The target was a DUF3892 domain-containing protein from a Betaproteobacteria bacterium.

Target sequence: MRISCVNTQWVGGIEEISGVGGTERDGSPWTSPVGAVIAAIQDGRPYFVLTPVQALLVSVYVDAAGRKRLKAGFDEDDARLLRLARCA

Starting nanobody, numbered sequentially: EVQLVESGGGTVQPGGSLRLSCEVSGTGIIILVMGWDRQAPGKQRELVATILNVGVTDYADSVKGRFAISRDKDKNTVYLEMNNLKPEDTAVYYCDVTAYDLRTGEFVDSWGQGTQVTVSS

This is the structural model for those sequences.
């Protein structure tokens, strides 16, 4: 699944990813809560983001508070994902 | 500009096999994702298979274990090996790509004309 946008929320003054989204092959938009995407990735469904030179797999990591979150490629956190456009 | 040419469709009996090919061409592009969609009469278009330029593949549940997507590393050619074909696999199959256009700095999605696959006794 190609991720091309994110939804965010503010938690304790920090912007966090609450969902992701993109466009289906037929042009229709889709969105999914971050928890559903985490579950799908851990069940083997590949999610990815595009750069000019390659597709980067999205993976699950655990933050310092023990919460599961998303990251792209070999990034250490979700900073690259937070730079995506917001879902409409 | 991206050009896509599909081939390899046809009519086969149930349990048969087909191999689809798609040649992708264009200047000033980097191909990131290639894949296959299909659409049967009166049905919605569905994703069949995807291959990333890093080699990761994904399949629709309905074709897992029967279909295999691959690409030629030396050419911009993507293949779909279709085995153990069933009547419900009857559809027009479309090759698709997502590329980065170096001239515009934008991602481009393109589709071919489609090739008919018919599975009938």

All structures and outcomes here were predicted by computation, and none was tested experimentally.

The first variant put asparagine in place of the nanobody's Leu32, aspartate in place of Gly35, isoleucine in place of Asp58 and arginine in place of Phe107. Leu32 and Phe107 had touched target Leu50, and Asp58 had paired with target Arg45. It was expected to be a far weaker binder. No reliable pose emerged, perhaps because nonpolar packing and a salt bridge were sacrificed together.

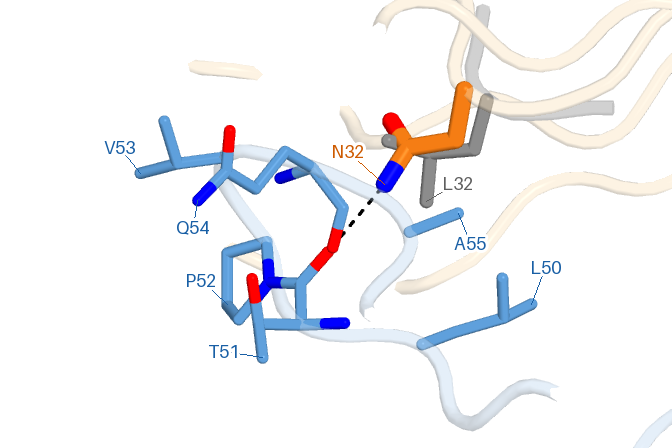
Asparagine (orange) in place of Leu32 (gray), with target Leu50 through Ala55 (blue). The close-ups each come from a single predicted structure, whose polar contacts are dashed; the text follows the consensus of the predictions, so the two can differ.

Next came phenylalanine in place of Leu52, aspartate in place of both Val56 and Tyr100, and threonine in place of Phe107. The originals had covered a largely nonpolar surface including target Pro46, Phe48, Leu50 and Pro52. This was predicted to weaken binding greatly. The pose was uncertain, and burying carboxylates there would probably be costly.

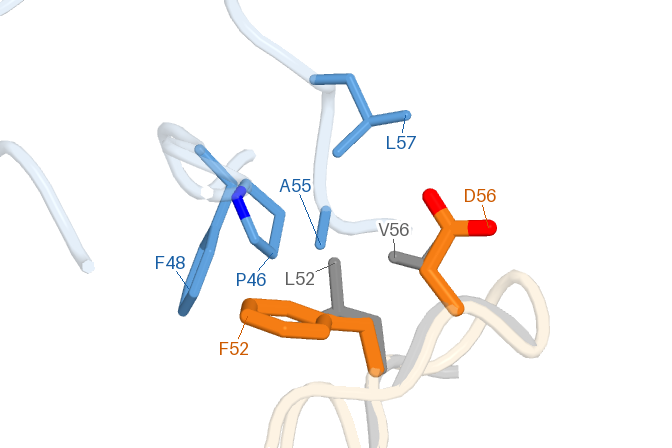
Phenylalanine and aspartate in place of Leu52 and Val56, overlaid on the parent pose near target Pro46 and Phe48.

Another variant had glycine in place of Asp96, which had paired with target Arg25, and arginine in place of Asp109, which had grazed target Arg2. A much weaker binder was expected, with no dependable pose. Making the surface more positive plausibly disfavored those target arginines.

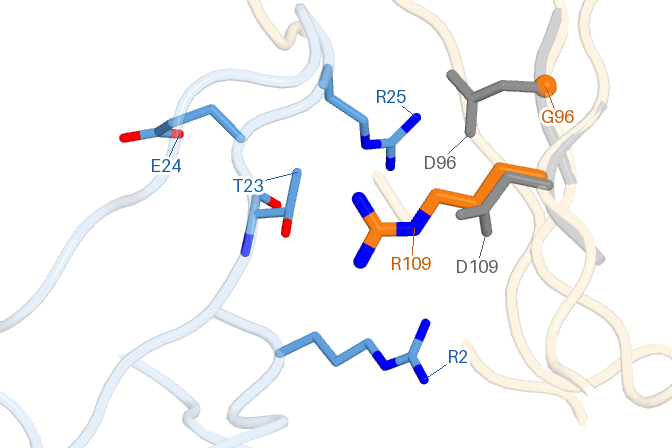
Glycine and arginine in place of Asp96 and Asp109, overlaid on the parent pose near target Arg2 and Arg25.

Tyrosine in place of Gly35, which had no steady contact, accompanied alanine in place of Leu52, which had rested against target Phe48 and Ala55. The pair was predicted to weaken binding. The alanine only brushed Ala55, while the tyrosine reached target Arg25 and may have displaced binder Asp37, which lost its salt bridge there.

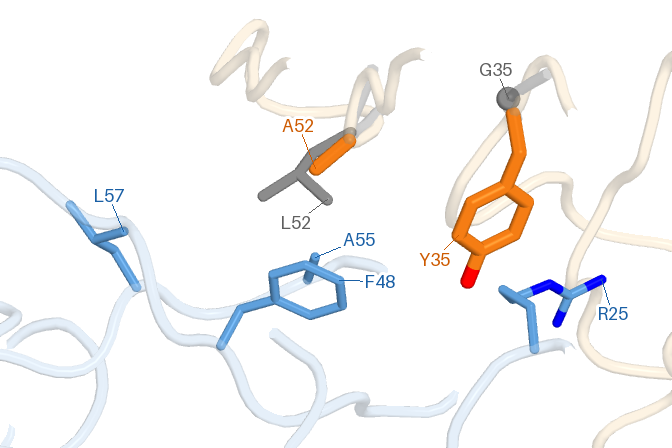
Tyrosine and alanine in place of Gly35 and Leu52, with target Arg25, Phe48 and Ala55.

Methionine in place of Leu52 and isoleucine in place of Tyr100 altered the partners of target Phe48 and Pro52. The result was expected to be a far weaker binder and could not be placed reliably. Both replacements were hydrophobic, suggesting that shape mattered too.

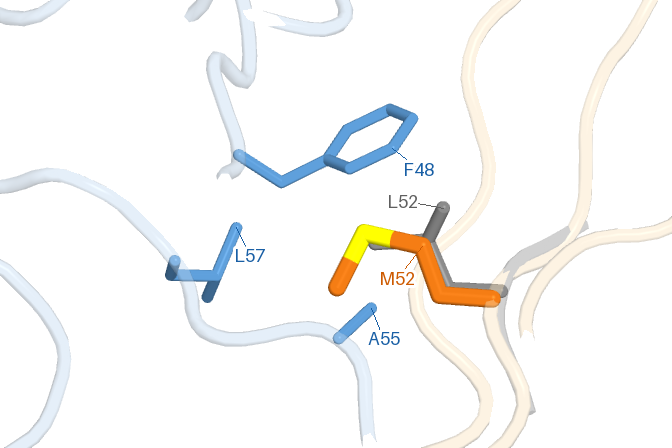
Methionine in place of Leu52, with target Phe48, Ala55 and Leu57.

Then came alanine in place of Leu32, and serine in place of Gly35, Thr50 and Val54. Only Leu32 had made substantial contact, with target Leu50, Val53 and Gln54. The changes were predicted to weaken binding sharply. No convincing pose remained, possibly because alanine was too short to span that patch.

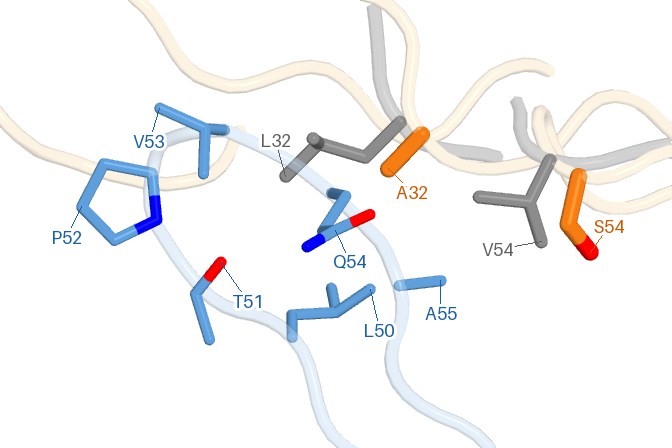
Alanine and serine in place of Leu32 and Val54, with target Leu50 through Ala55.

The next variant carried serine in place of both Leu32 and Asn53, glutamate in place of Asp58 and proline in place of Phe107. Asn53 had hydrogen-bonded to the backbone of target Val53 and Ala55, while the others had met target Leu50 or Arg45. A far weaker binder was expected. Its pose was unresolved; the short serines may have sacrificed both packing and hydrogen bonds.

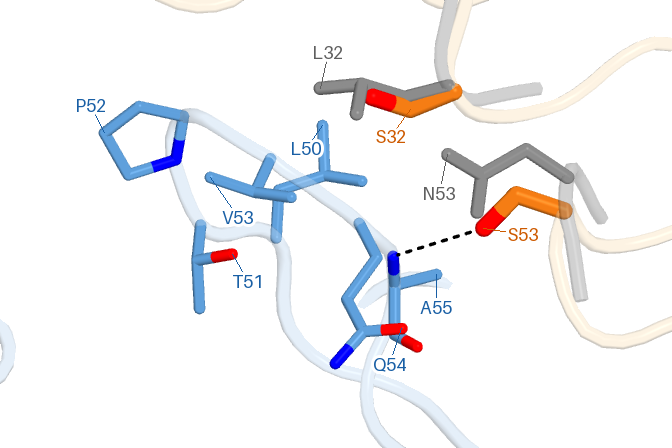
Serine in place of Leu32 and Asn53, with target Leu50 through Ala55.

Tryptophan in place of Leu32 and leucine in place of Tyr100 changed side chains lying against target Leu50 and Pro52. This was predicted to weaken binding severely, leaving no trustworthy pose. Tryptophan may have been too bulky, and leucine lacked a flat ring to lay against proline.

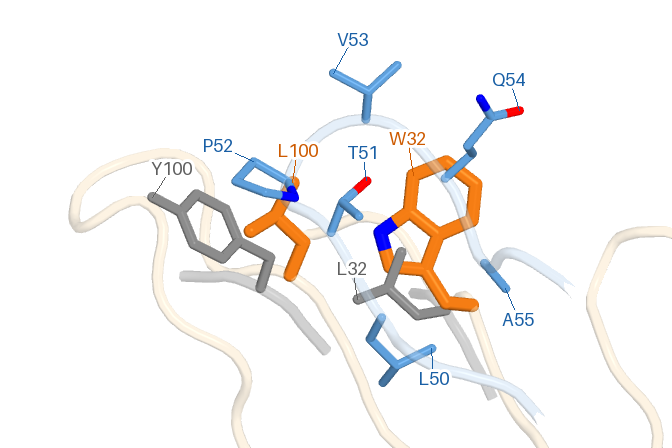
Tryptophan and leucine in place of Leu32 and Tyr100, with target Leu50 through Ala55.

Isoleucine in place of Val54, which had grazed target Gln54 and Ala55, came with tyrosine in place of Phe107, which had packed against target Leu50 and Thr51. This variant was expected to be a stronger binder and became the parent sequence. The isoleucine made only light contact, while the tyrosine kept the ring's packing and hydrogen-bonded to the backbone of Leu50. That bond was a plausible source of the gain, although neither change was tried alone.

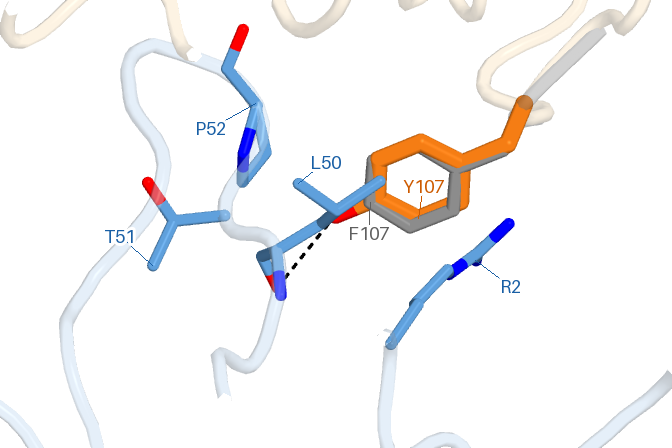
Tyrosine in place of Phe107, with target Leu50, Thr51 and Pro52.

That parent received threonine in place of Ile30, which had touched target Val53, and glutamine in place of Asp96, a salt-bridge partner of target Arg25. The pair was predicted to strengthen binding and was carried forward. Threonine still touched Val53, and glutamine both hydrogen-bonded to Arg25 and packed against it. A neutral partner apparently sufficed, perhaps because binder Asp37 already supplied a countercharge.

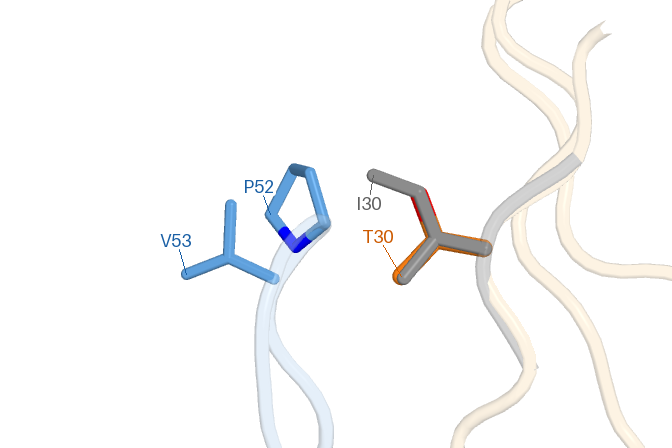
Threonine in place of Ile30, with target Pro52 and Val53.

Tryptophan in place of Leu32 returned, now with arginine in place of Tyr107. Both old residues had contacted target Leu50. The variant was expected to be a much weaker binder and had no reliable pose. Crowding at position 32, or losing the ring at 107, could have been responsible.

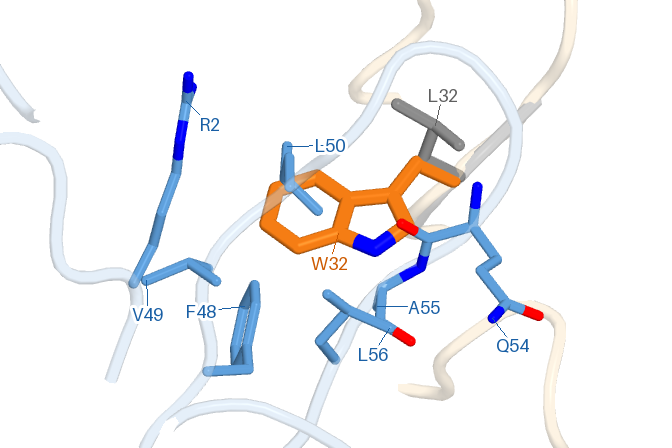
Tryptophan in place of Leu32, overlaid on the parent pose near target Phe48, Leu50 and Gln54.

Next were tyrosine in place of Asn53, isoleucine in place of both Val56 and Thr98, and threonine in place of Asp58. Asn53 had held the target backbone, Val56 and Asp58 had shared target Pro46, and Thr98 had made only glancing contacts. Together these were predicted to weaken binding greatly. Tyr53 found no steady partner, Ile56 lost Pro46, and Thr58 lacked the salt bridge to target Arg45. Losing those polar anchors probably contributed.

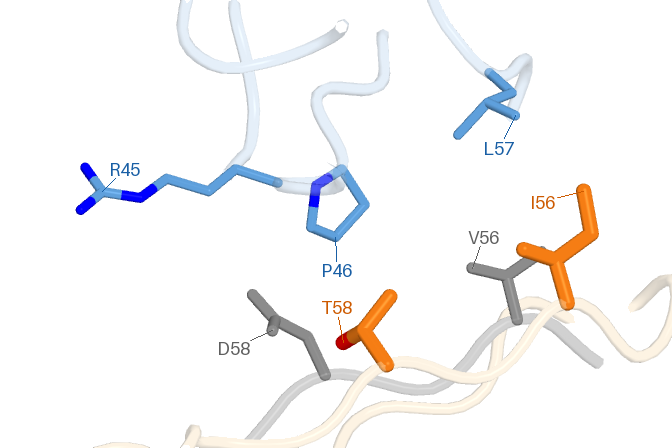
Isoleucine and threonine in place of Val56 and Asp58, with target Arg45, Pro46 and Leu57.

Serine in place of Thr98, which had brushed target Arg2 and Leu50, was paired with leucine in place of Tyr107, which had engaged target Leu50 and Thr51. A weaker binder was expected. The leucine still touched Leu50 but lost Thr51 and the backbone hydrogen bond, which seemingly outweighed packing gained elsewhere.

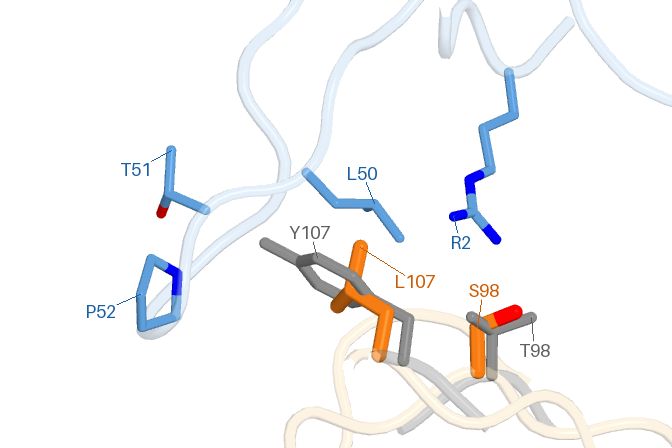
Serine and leucine in place of Thr98 and Tyr107, with target Arg2, Leu50 and Thr51.

Another variant combined isoleucine in place of Leu32, threonine in place of Val33, alanine in place of Thr98 and leucine in place of Thr104. Leu32 had touched target Leu50, Val53 and Gln54, and Val33 target Phe48; the old threonines had made little or no contact. It was expected to be a stronger binder and became the parent sequence. Ile32 exchanged target Val53 for Ala55, and Thr33 kept Phe48. Binder Gln44, Leu47 and Ile54 gained packing against target Asp26, Arg25 and Leu57, respectively. The interface may have settled more snugly, though no single change could be credited.

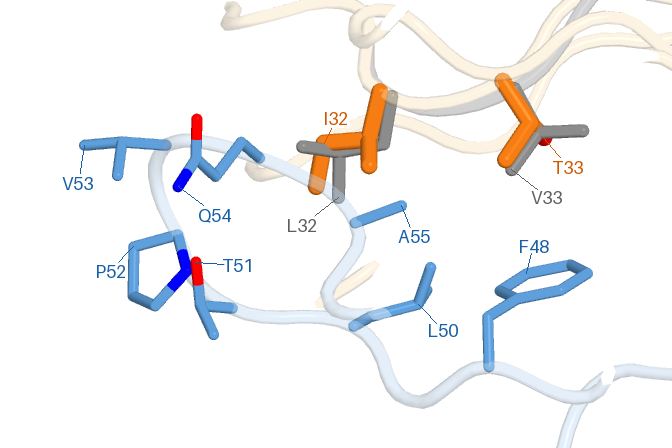
Isoleucine and threonine in place of Leu32 and Val33, with target Phe48, Leu50 and Ala55.

Into this parent went glutamate in place of Thr33, asparagine in place of Leu52, phenylalanine in place of Ile54 and leucine in place of Thr57. Thr33 and Leu52 had shared target Phe48, Ile54 had met target Gln54 and Leu57, and Thr57 had grazed target Pro46. The set was predicted to weaken binding sharply. No clear pose emerged, possibly because strongly polar groups suited the Phe48 ring poorly.

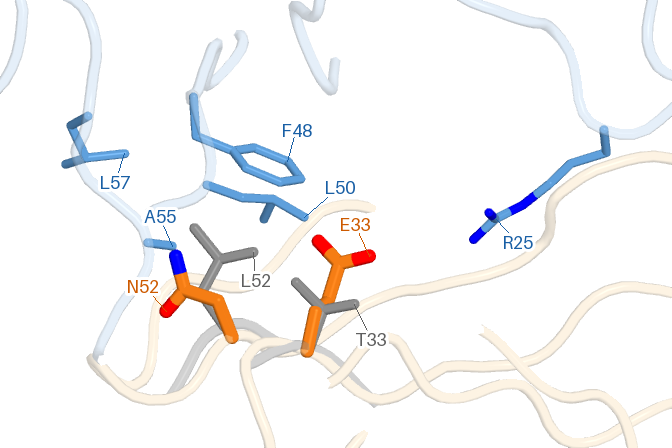
Glutamate and asparagine in place of Thr33 and Leu52, overlaid on the parent pose near target Phe48.

Glutamate in place of Asn53 came with tryptophan in place of Tyr59, alanine in place of Gln96 and lysine in place of Tyr100. On the target, the originals had engaged the backbone, Arg45, Arg25 and Pro52, respectively. A far weaker binder was expected. It could not be positioned with confidence, probably because several anchors were disturbed at once.

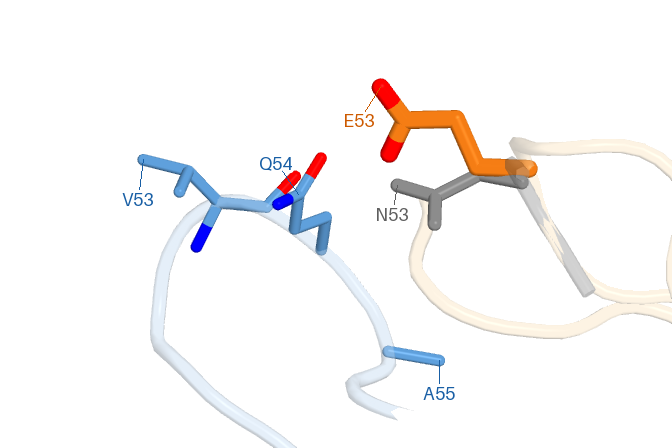
Glutamate in place of Asn53, overlaid on the parent pose near target Val53 through Ala55.

Then came isoleucine in place of both Leu52 and Val56, proline in place of Gln96 and threonine in place of Tyr100. Their former target partners included Phe48, Pro46, Arg25 and Pro52. This was predicted to weaken binding greatly. The nanobody adopted a different pose, with Ile52 against target Gln54 and Pro96 against target Leu57, suggesting that the original fit had been disrupted.

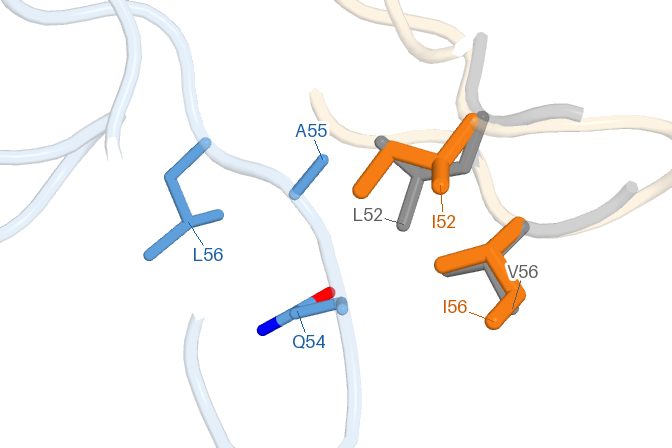
Isoleucine in place of Leu52 and Val56, with the parent overlaid on the variant's pose near target Gln54 through Leu56.

Tyrosine in place of Ile54 accompanied lysine in place of Tyr107. Ile54 had packed against target Gln54 and Leu57, and Tyr107 along target Leu50 through Pro52. The variant was expected to be a much weaker binder, with no dependable pose. Flexible, charged lysine was probably a poor substitute for the ring, though bulk at position 54 may also have hurt.

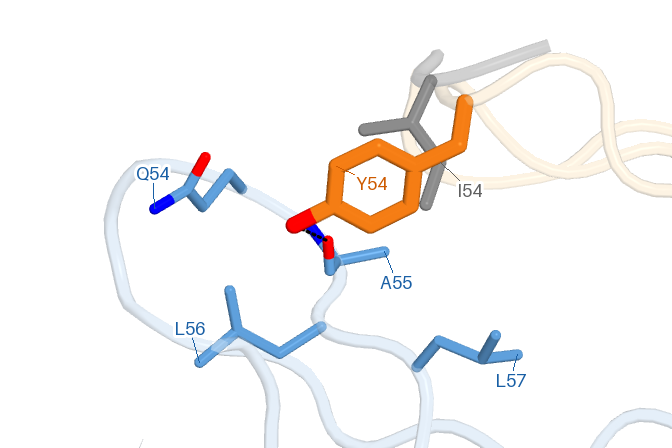
Tyrosine in place of Ile54, with target Gln54 through Leu57.

The best design carried Thr30, Ile32, Thr33, Ile54, Gln96, Ala98, Leu104 and Tyr107, and was expected to be a far stronger binder than the starting nanobody.

Its sequence was: EVQLVESGGGTVQPGGSLRLSCEVSGTGITIITMGWDRQAPGKQRELVATILNIGVTDYADSVKGRFAISRDKDKNTVYLEMNNLKPEDTAVYYCQVAAYDLRLGEYVDSWGQGTQVTVSS

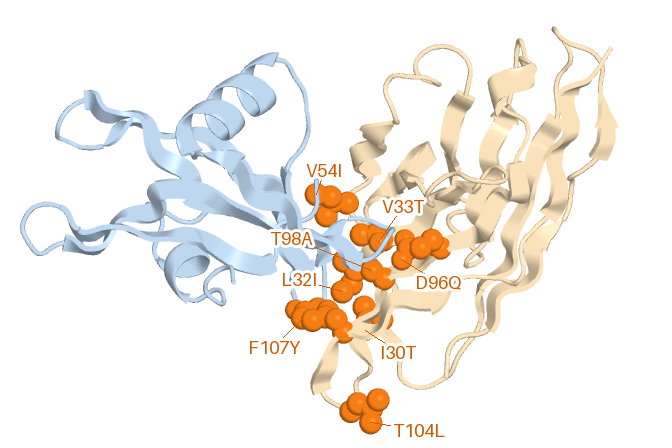
The final complex, with the target pale blue, the binder pale orange and the changed side chains as orange spheres.

Overall, the predictions favored closely fitted side chains over the target's largely nonpolar stretch from Pro46 to Leu57. On the binder, that meant leucine or isoleucine at 32, valine or threonine at 33, leucine at 52, isoleucine or valine at 54, and valine at 56. They also favored Tyr100 against target Pro52, with Asn53 and Tyr107 hydrogen-bonding to the target backbone. Around this core, the target's arginines were best met by acidic or polar partners: binder Asp37 and Gln96 for Arg25, Asp58 and Asp61 for Arg45, and Asp109 for Arg2.

The predictions disfavored variants with tiny, polar or very bulky residues at 32, new charges against the nonpolar stretch, nonaromatic residues at 100 or 107, or replacements for Leu52, Asn53 or Asp58. Because every variant combined changes, these preferences remained inferences about individual positions.